# Reading side-chain changes in a minibinder against a bacterial N-acetyltransferase domain

The target here is an N-acetyltransferase domain-containing protein from Bacteria, and the sequence below may be just one domain of it. Enzymes of this family typically move an acetyl group from acetyl-CoA onto an amine.

Target sequence: MDNELILKKVDESNFIECFNLKLGCGQDKFVSHPIRSLAQAYVYYNQCTPFAIYKETTIVGYVMVIYDYDEETYNIWHLMIDEKYQGKGYGTEAVKLCIEYIKSKPFGKSNDIILTCSIENSHAMHIYEKLGFIDTNKRDDDEIIMKLVI

The binder is a small protein of three helices joined by loops.

Starting design: MTYNELLLQFRRVTQIRDEEERAEAARRNIRHIAAFLAENPGYPPEKRANLREVSDVLIEMVEDYEARAAQ

A model of the two together, with the target as the first chain:
């Protein structure tokens, strides 16, 4: 049994496939589309890494890791899994891979990892809690801010 | 211009560091997308939606620049 996913940095060879990823009906309210995320990544190129998520040779999703130099925290942003590949645990595995990437300290030295989750997305909240993220009780509009210390 | 070329143009716009130059490139990208959509009304709906999203992001870039330049 091999559920191995890999993260590959988004580049000219794969960015169009990232733009073509599809959220399921109604899921676009929880996750920014990669088009907007990649525009942000190129503006903040010295502090973020956008990733395509691969199962073997197929792109199944997208995620961005960004470092906030002011707060001194790593952030996992804009995780999405294409609707065709949802329900397979790929989101959870992608977060684990992001945590491993962050342990390499590609930008700042912080051990703090932040992500946000919509108040309405209780499934994602439970997944993140199982990975060790804790609700900080801080909110950004209707999003819950969760933190993992590594 | 093809669909893929319009998306490549967008990637190049986001990589421009000079704000004024980026805004000008963004305006060109917007015009090219508008022309493509007008000339290809039967293009797959999901790809037309992607181009509208790209256009929306480009418009926001231009508006942000213009607001700062007016200060």

As it stands, the starting design has no confident placement on the target, so there are no contacts to trust yet. The target region to keep in mind has two helical stretches, one with F15, I16, F19 and N20, the other with I35, R36, L38, A39 and Y42. Around them lie loop residues V10, D11, E12, K22, H33 and Y45. That makes a largely greasy, aromatic surface with acidic and basic spots at its edges.

Everything below is computed, poses and outcomes alike: each verdict comes from how a structure prediction model rates the interface, and no assay has been run. Each variant is compared with the parent, meaning the best design so far.

## R11W

This replacement is in helix 1 of the binder, where a long, positively charged arginine becomes a large, flat aromatic. With no reliable pose for the parent, nobody can say what R11 touches.

On this prediction, R11W would make binding much stronger, and it becomes the new parent. The binder now has a confident pose, with W11 lying against V10, D11, E12, F15 and L38 of the target. A likely reason is that tryptophan offers a broad apolar surface to F15 and L38, which arginine's charge does not.

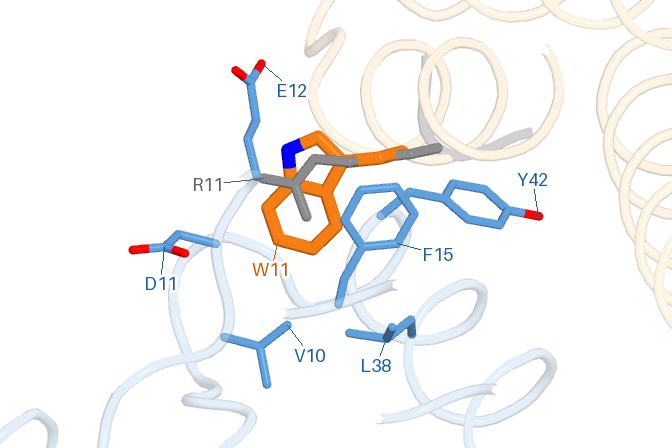
R11W, with the old side chain in gray, the new one in orange and target residues V10, D11, E12, F15, L38 and Y42 in blue. These views use one predicted model apiece and draw its polar contacts as dashes; the text counts only contacts that most of the models share.

## A67E

A67 sits near the far end of helix 3 and has no steady contact with the target. The replacement swaps a tiny methyl side chain for a longer, negatively charged one.

The A67E variant and the parent are predicted to bind about equally well, so the parent stays as it is. E67 has no steady target contact either, which fits a position that plays little direct part in the interface.

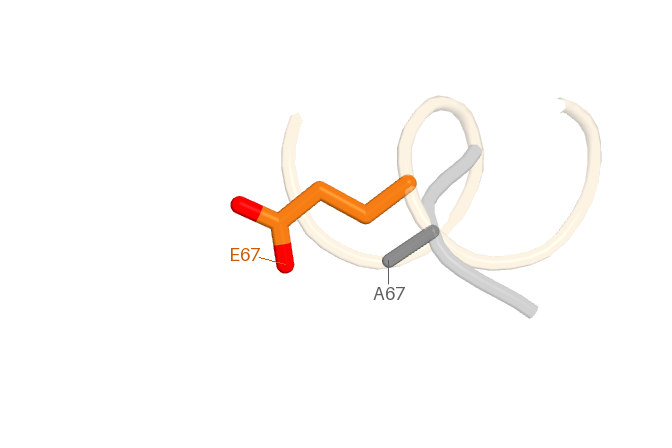
A67E in close-up, with no target residue close enough to be drawn.

## W11G

Back to position 11 in helix 1. W11 packs against V10, D11, E12, F15 and L38 of the target, and glycine removes the side chain altogether.

The interface after W11G is predicted to be far less stable, and the parent keeps its tryptophan. The confident pose disappears, so there are no new contacts to describe. Presumably the lost aromatic surface was doing much of the work of holding the binder in place.

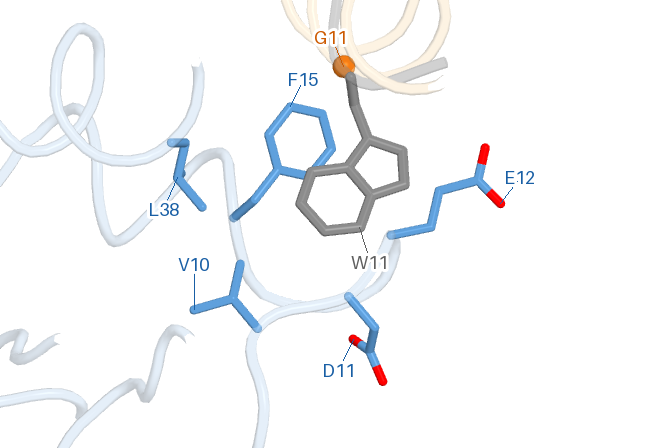
W11G in close-up, with target residues V10, D11, E12, F15 and L38.

## V57L

V57 is on helix 3, where it packs on R36 and A39 of the target. Leucine is just as greasy but slightly larger.

V57L is expected to fall short of the parent, which is retained. L57 reaches I35 and A39 but no longer R36. Nearby, binder E53 loses its packing on I35 and R36, while L8 trades target E12 for I16. The extra bulk may be disturbing its neighbors, since hydrophobicity has hardly changed.

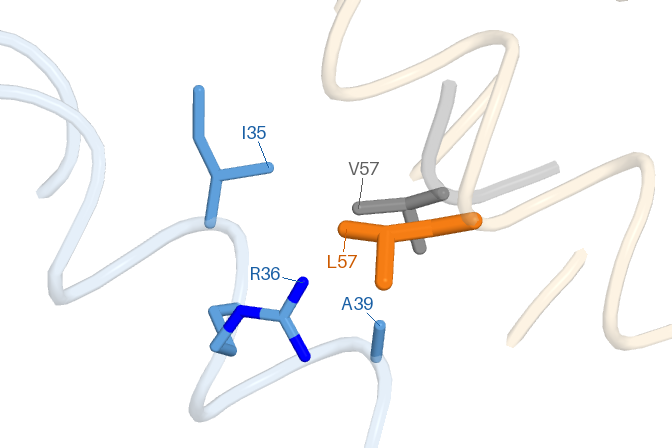
V57L in close-up, with target residues I35, R36 and A39.

## W11K, E46D and M61F

Three replacements arrive together. W11 has the contacts described above. E46, on helix 3, forms a salt bridge with target K22, and aspartate keeps the charge on a shorter side chain. M61, also on helix 3, packs on A39 and Y42, and phenylalanine makes it aromatic.

In the model, this variant behaves as a badly compromised binder, and none of the three is kept. The confident pose is gone, so new contacts cannot be read. The trio cannot be untangled, though losing the tryptophan is a plausible contributor, given what glycine does at the same position.

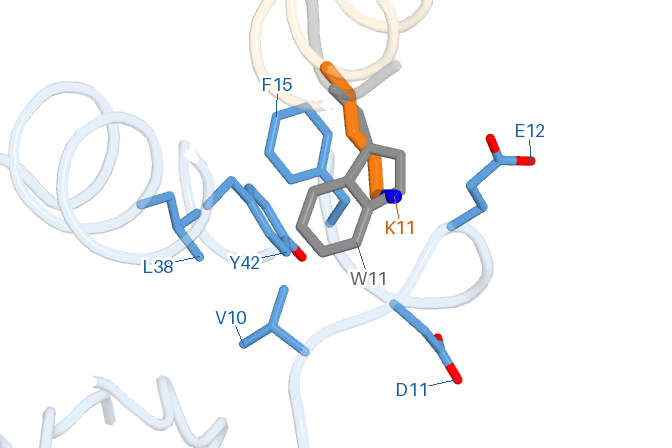
W11K in close-up, with target residues V10, D11, E12, F15, L38 and Y42.

## L7Q

L7 is in helix 1 and packs on F15, I16 and F19 of the target, an entirely apolar group. Glutamine is similar in length but ends in a polar amide.

On this prediction, L7Q would make binding weaker, and L7 stays. Q7 still packs on F19 but loses F15 and I16. A polar group probably gains little among those greasy side chains.

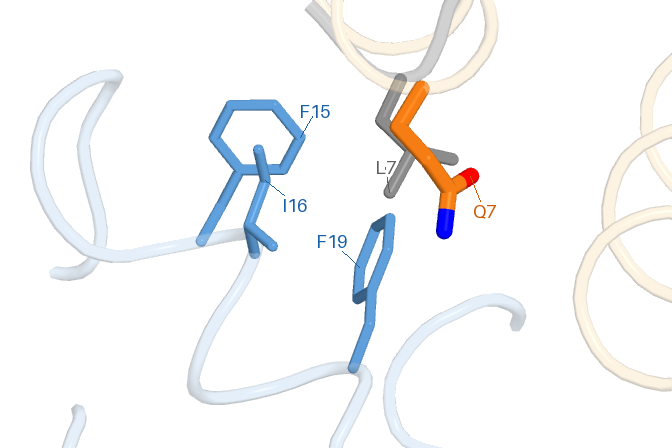
L7Q in close-up, with target residues F15, I16 and F19.

## L8R

The neighboring residue, L8, packs on E12 and F15 of the target. Arginine replaces a compact greasy side chain with a long one carrying a positive charge.

L8R is predicted to bind tighter than the parent, so it is carried forward alongside W11. R8 packs on F15 and I16. Perhaps the long hydrocarbon part of arginine suits those apolar residues while its charge is at ease near acidic E12, although no salt bridge to E12 appears.

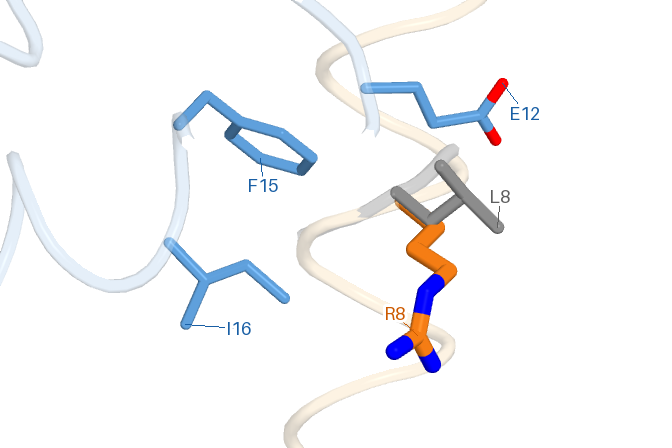
L8R in close-up, with target residues E12, F15 and I16.

## E46L, E53Q and E60N

All three replacements remove a negative charge from helix 3. In the parent, E46 pairs with target K22, while E53 and E60 both pair with target R36. E53 also packs on I35.

The interface with the target is predicted to be less stable after this set, and the parent is unchanged. L46 and N60 have no steady target contact, and Q53 keeps only I35. Elsewhere, binder R12 gains a salt bridge with target E12, while F10 stops packing on I35. Losing the charge partners of K22 and R36 is the likely problem, but this variant cannot say which glutamate matters most.

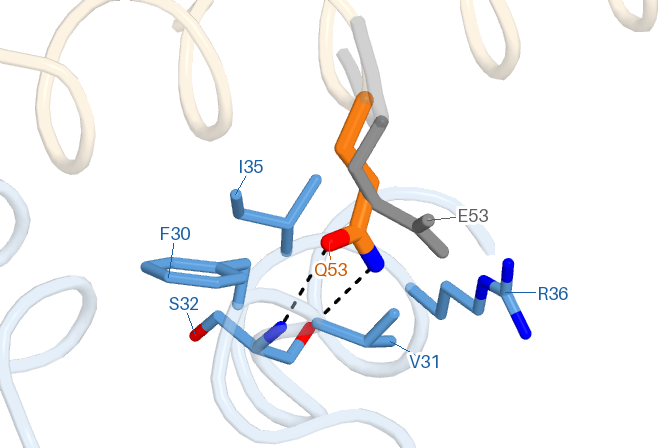
E53Q in close-up, with target residues F30, V31, S32, I35 and R36.

## R12E, R17N and M61H

R12, in helix 1, has no steady target contact in the parent. R17, in the loop after that helix, packs on target Y45, and M61 packs on A39. The replacements reverse a charge, remove a charge, and put a polar ring where a flexible greasy chain was.

This variant is expected to fall far short of the parent, which carries on unaltered. No confident pose survives. The cause cannot be assigned to one replacement; one possibility is that a negative charge at position 12 is unwelcome, since R12 can come close enough to pair with acidic E12, as the previous variant shows.

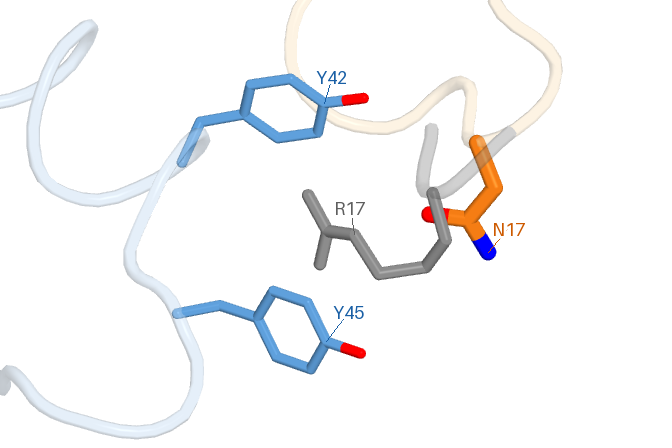
R17N in close-up, with target residues Y42 and Y45.

## W11F

This is a gentler test of position 11. W11 packs on V10, D11, E12 and F15 in the current parent, and phenylalanine stays aromatic but is smaller.

W11F is predicted to bind weaker than the parent, so tryptophan stays. F11 holds on to D11, E12 and F15 but loses V10. R12 gains a salt bridge with target E12, which evidently doesn't compensate in the model. The simplest reading is that the smaller ring covers less of the target.

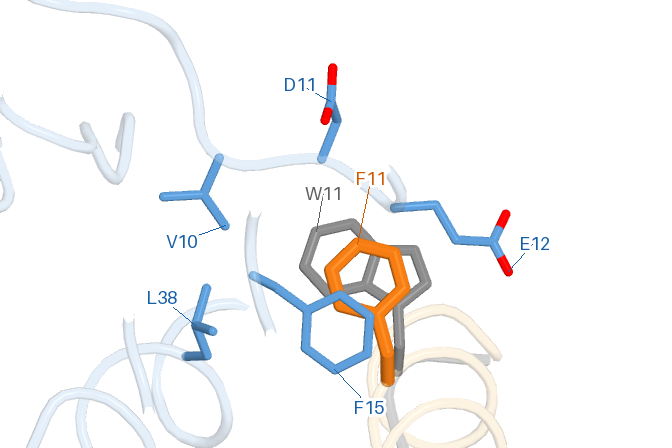
W11F in close-up, with target residues V10, D11, E12, F15 and L38.

## E46Y

Here position 46 changes alone. E46 both packs on K22 and forms a salt bridge with it; tyrosine is large and aromatic but has no negative charge.

In the model, E46Y behaves as a compromised binder, and E46 is kept. Y46 still packs on K22, but the salt bridge is gone. Binder Y3 and N50 each pick up a hydrogen bond to target N20, yet the outcome is still worse. Leaving the positive charge of K22 unpaired is a reasonable explanation.

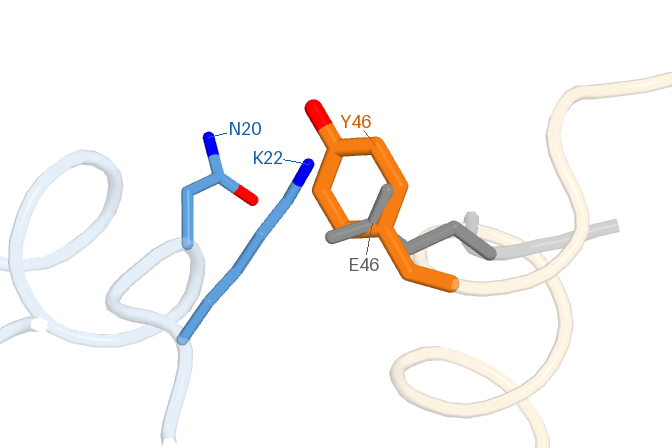
E46Y in close-up, with target residues N20 and K22.

## L7Y

L7 still packs on F15, I16 and F19 of the target. Tyrosine brings an aromatic ring, more bulk and a polar hydroxyl.

On this prediction, L7Y would make binding much weaker, and leucine remains in the parent. Y7 packs on I16 and F19 but not F15. The bulkier, partly polar side chain may simply fit less well here than leucine.

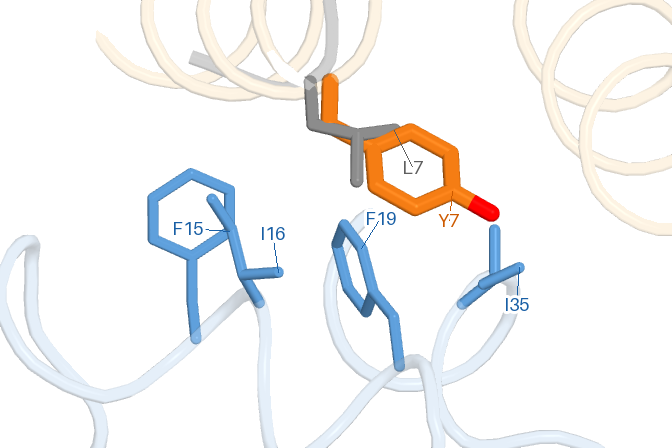
L7Y in close-up, with target residues F15, I16, F19 and I35.

## W11F, V57I and E60K

W11F returns with two companions on helix 3. In the parent, W11 packs on V10, D11, E12 and F15, V57 packs on R36, and E60 forms a salt bridge with R36. Isoleucine adds a little greasy bulk at 57, while lysine reverses the charge at 60.

The interface is predicted to be far less stable with this set, and none of it is carried forward. F11 again misses V10. I57 actually touches more of the target, adding I35 and A39 to R36, but K60 has no steady contact. F10 and E53 both stop packing on I35, while R12 pairs with target E12. W11F alone is already predicted to be weaker, and placing lysine near the like-charged R36 may add to the damage, though the shares cannot be separated.

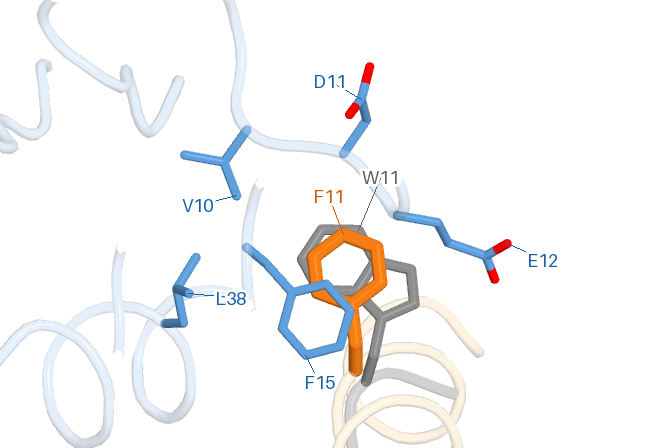
W11F in close-up, with target residues V10, D11, E12, F15 and L38.

## T14I

T14 is in helix 1 and makes only marginal contact with A39 and Y42 of the target. Isoleucine trades a small hydroxyl-bearing side chain for a larger, fully greasy one.

T14I is expected to surpass the parent, and it joins W11 and R8 in the new one. I14 packs on L38 and A39. W11 gains a hydrogen bond to E12 and packing on F19, and Y3 gains a hydrogen bond to N20. In exchange, L7 loses F15 and I16, and M61 loses A39. More apolar surface against L38 and A39 is the likely benefit.

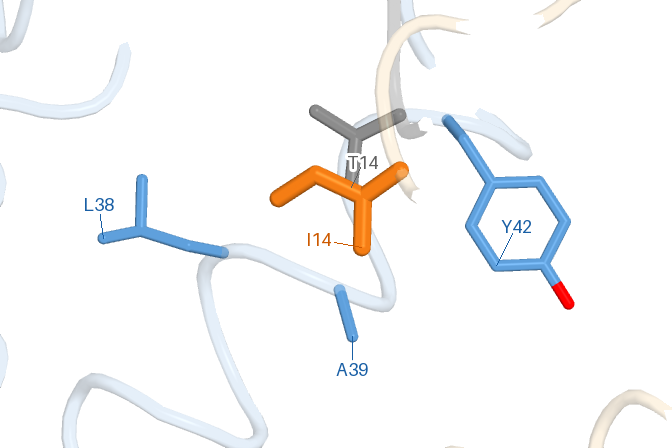
T14I in close-up, with target residues L38, A39 and Y42.

## N4D, E5D and H32Q

N4, in helix 1, packs on target I16. Its neighbor E5 and H32, in helix 2, have no steady target contact. The replacements add a negative charge at 4, shorten an acidic side chain at 5, and swap a ring for an amide at 32.

This variant is predicted to bind tighter than the parent, and all three replacements are carried forward. Yet the contacts barely explain it: D4 packs on I16 just as N4 does, and D5 and Q32 still touch nothing steadily. Which replacement helps, and how, remains open.

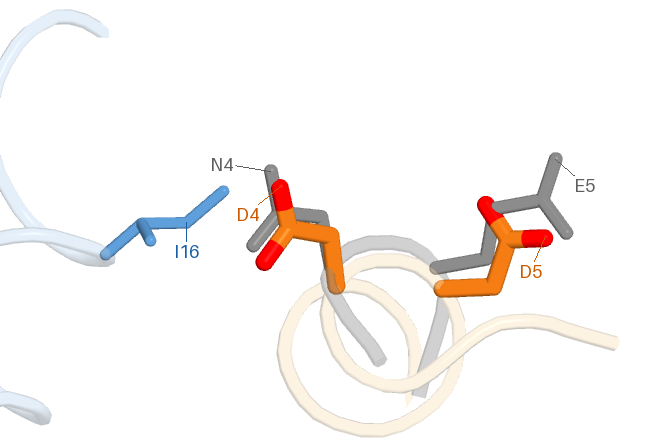
N4D and E5D in close-up, with target residue I16.

## E60L

E60, on helix 3, forms a salt bridge with target R36. Leucine is of similar size but uncharged and greasy.

In the model, E60L behaves as a severely compromised binder, so E60 stays. L60 only grazes R36. The side chain of binder R17 gains a hydrogen bond to the backbone of Y42, which is not enough to rescue the prediction. Losing the negative charge opposite R36 is the probable cause.

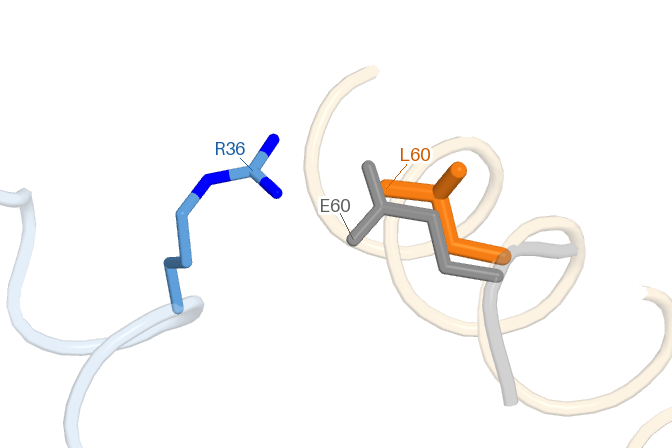
E60L in close-up, with target residue R36.

## V54Q

V54 faces the target from helix 3 and packs on I35. Glutamine is longer and polar.

On this prediction, V54Q would make binding weaker, and valine is retained. Q54 has only a slight contact with I35, although the side chain of N50 gains a hydrogen bond to the backbone of F19. A polar amide is probably a poor partner for isoleucine.

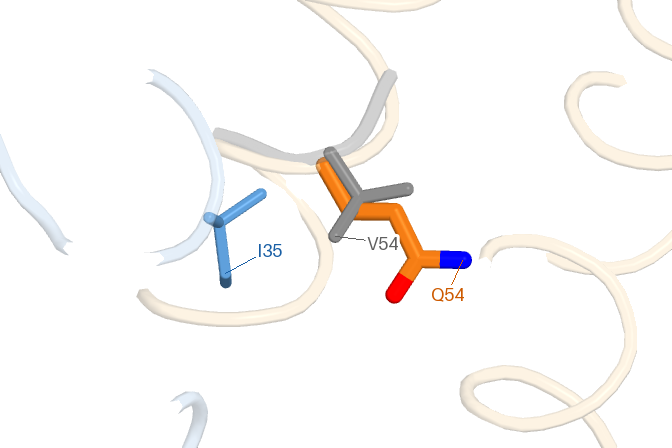
V54Q in close-up, with target residue I35.

## L7Y on the updated parent

The same replacement now meets a different background. L7 currently packs on F19 alone, so tyrosine might have more to gain.

L7Y is again expected to fall short of the parent, though less severely than before. Y7 does make more contacts of its own, packing on I16, F19 and N20 and hydrogen bonding to N20. But R8 loses F15, W11 loses F19, and N50 loses its hydrogen bond to N20. The added bulk seems to cost the neighbors more than tyrosine brings in.

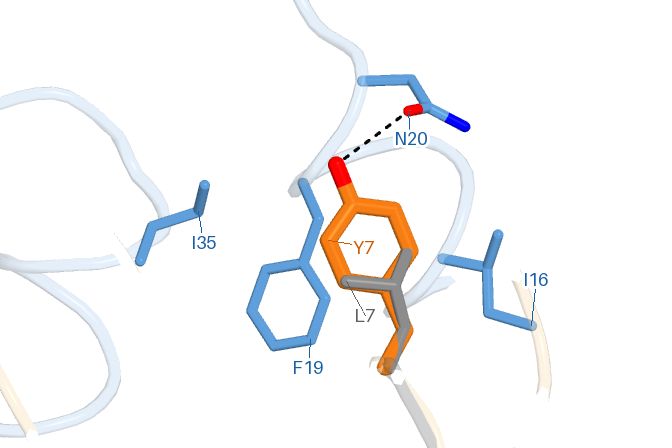
L7Y in close-up, with target residues I16, F19, N20 and I35.

## The best design

The best design overall is the parent that came out of N4D, E5D and H32Q, which also carries R11W, L8R and T14I. It is predicted to be far better than the starting design, with a confident interface.

Final design: MTYDDLLRQFWRVIQIRDEEERAEAARRNIRQIAAFLAENPGYPPEKRANLREVSDVLIEMVEDYEARAAQ

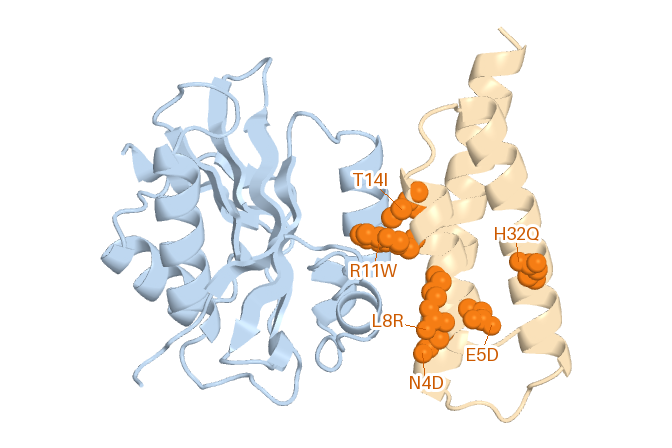
The whole final complex, with the target in pale blue, the binder in pale orange and the side chains that differ from the start as orange spheres.

## What this target wants from a binder

The predictions favor a greasy, aromatic anchor on helix 1, framed by charges on helix 3. Position 11 is the clearest case: tryptophan against V10, E12, F15 and their neighbors. Phenylalanine is predicted to be weaker and glycine far weaker, while lysine fares badly in a mixed set.

Around it, leucine is favored at 7, where both glutamine and tyrosine lose out, and isoleucine at 14 against L38 and A39. Arginine at 8 is a useful reminder that a long charged side chain can still lie well on F15 and I16.

On helix 3, the predictions favor valine at 54 and 57, near I35 and R36; polarity at 54 and extra bulk at 57 both look costly. They also favor glutamate at 46 to pair with K22 and at 60 to pair with R36. E53 pairs with R36 too, but its replacement was only tried in company, so its own weight is uncertain.

What to avoid, then, is trimming the anchor at 11, putting polar groups against the greasy patch, or leaving K22 and R36 without a negative partner. New contacts alone are no guarantee, as tyrosine at 7 shows. The gain from the changes at 4, 5 and 32 is best treated as real within the model but unexplained.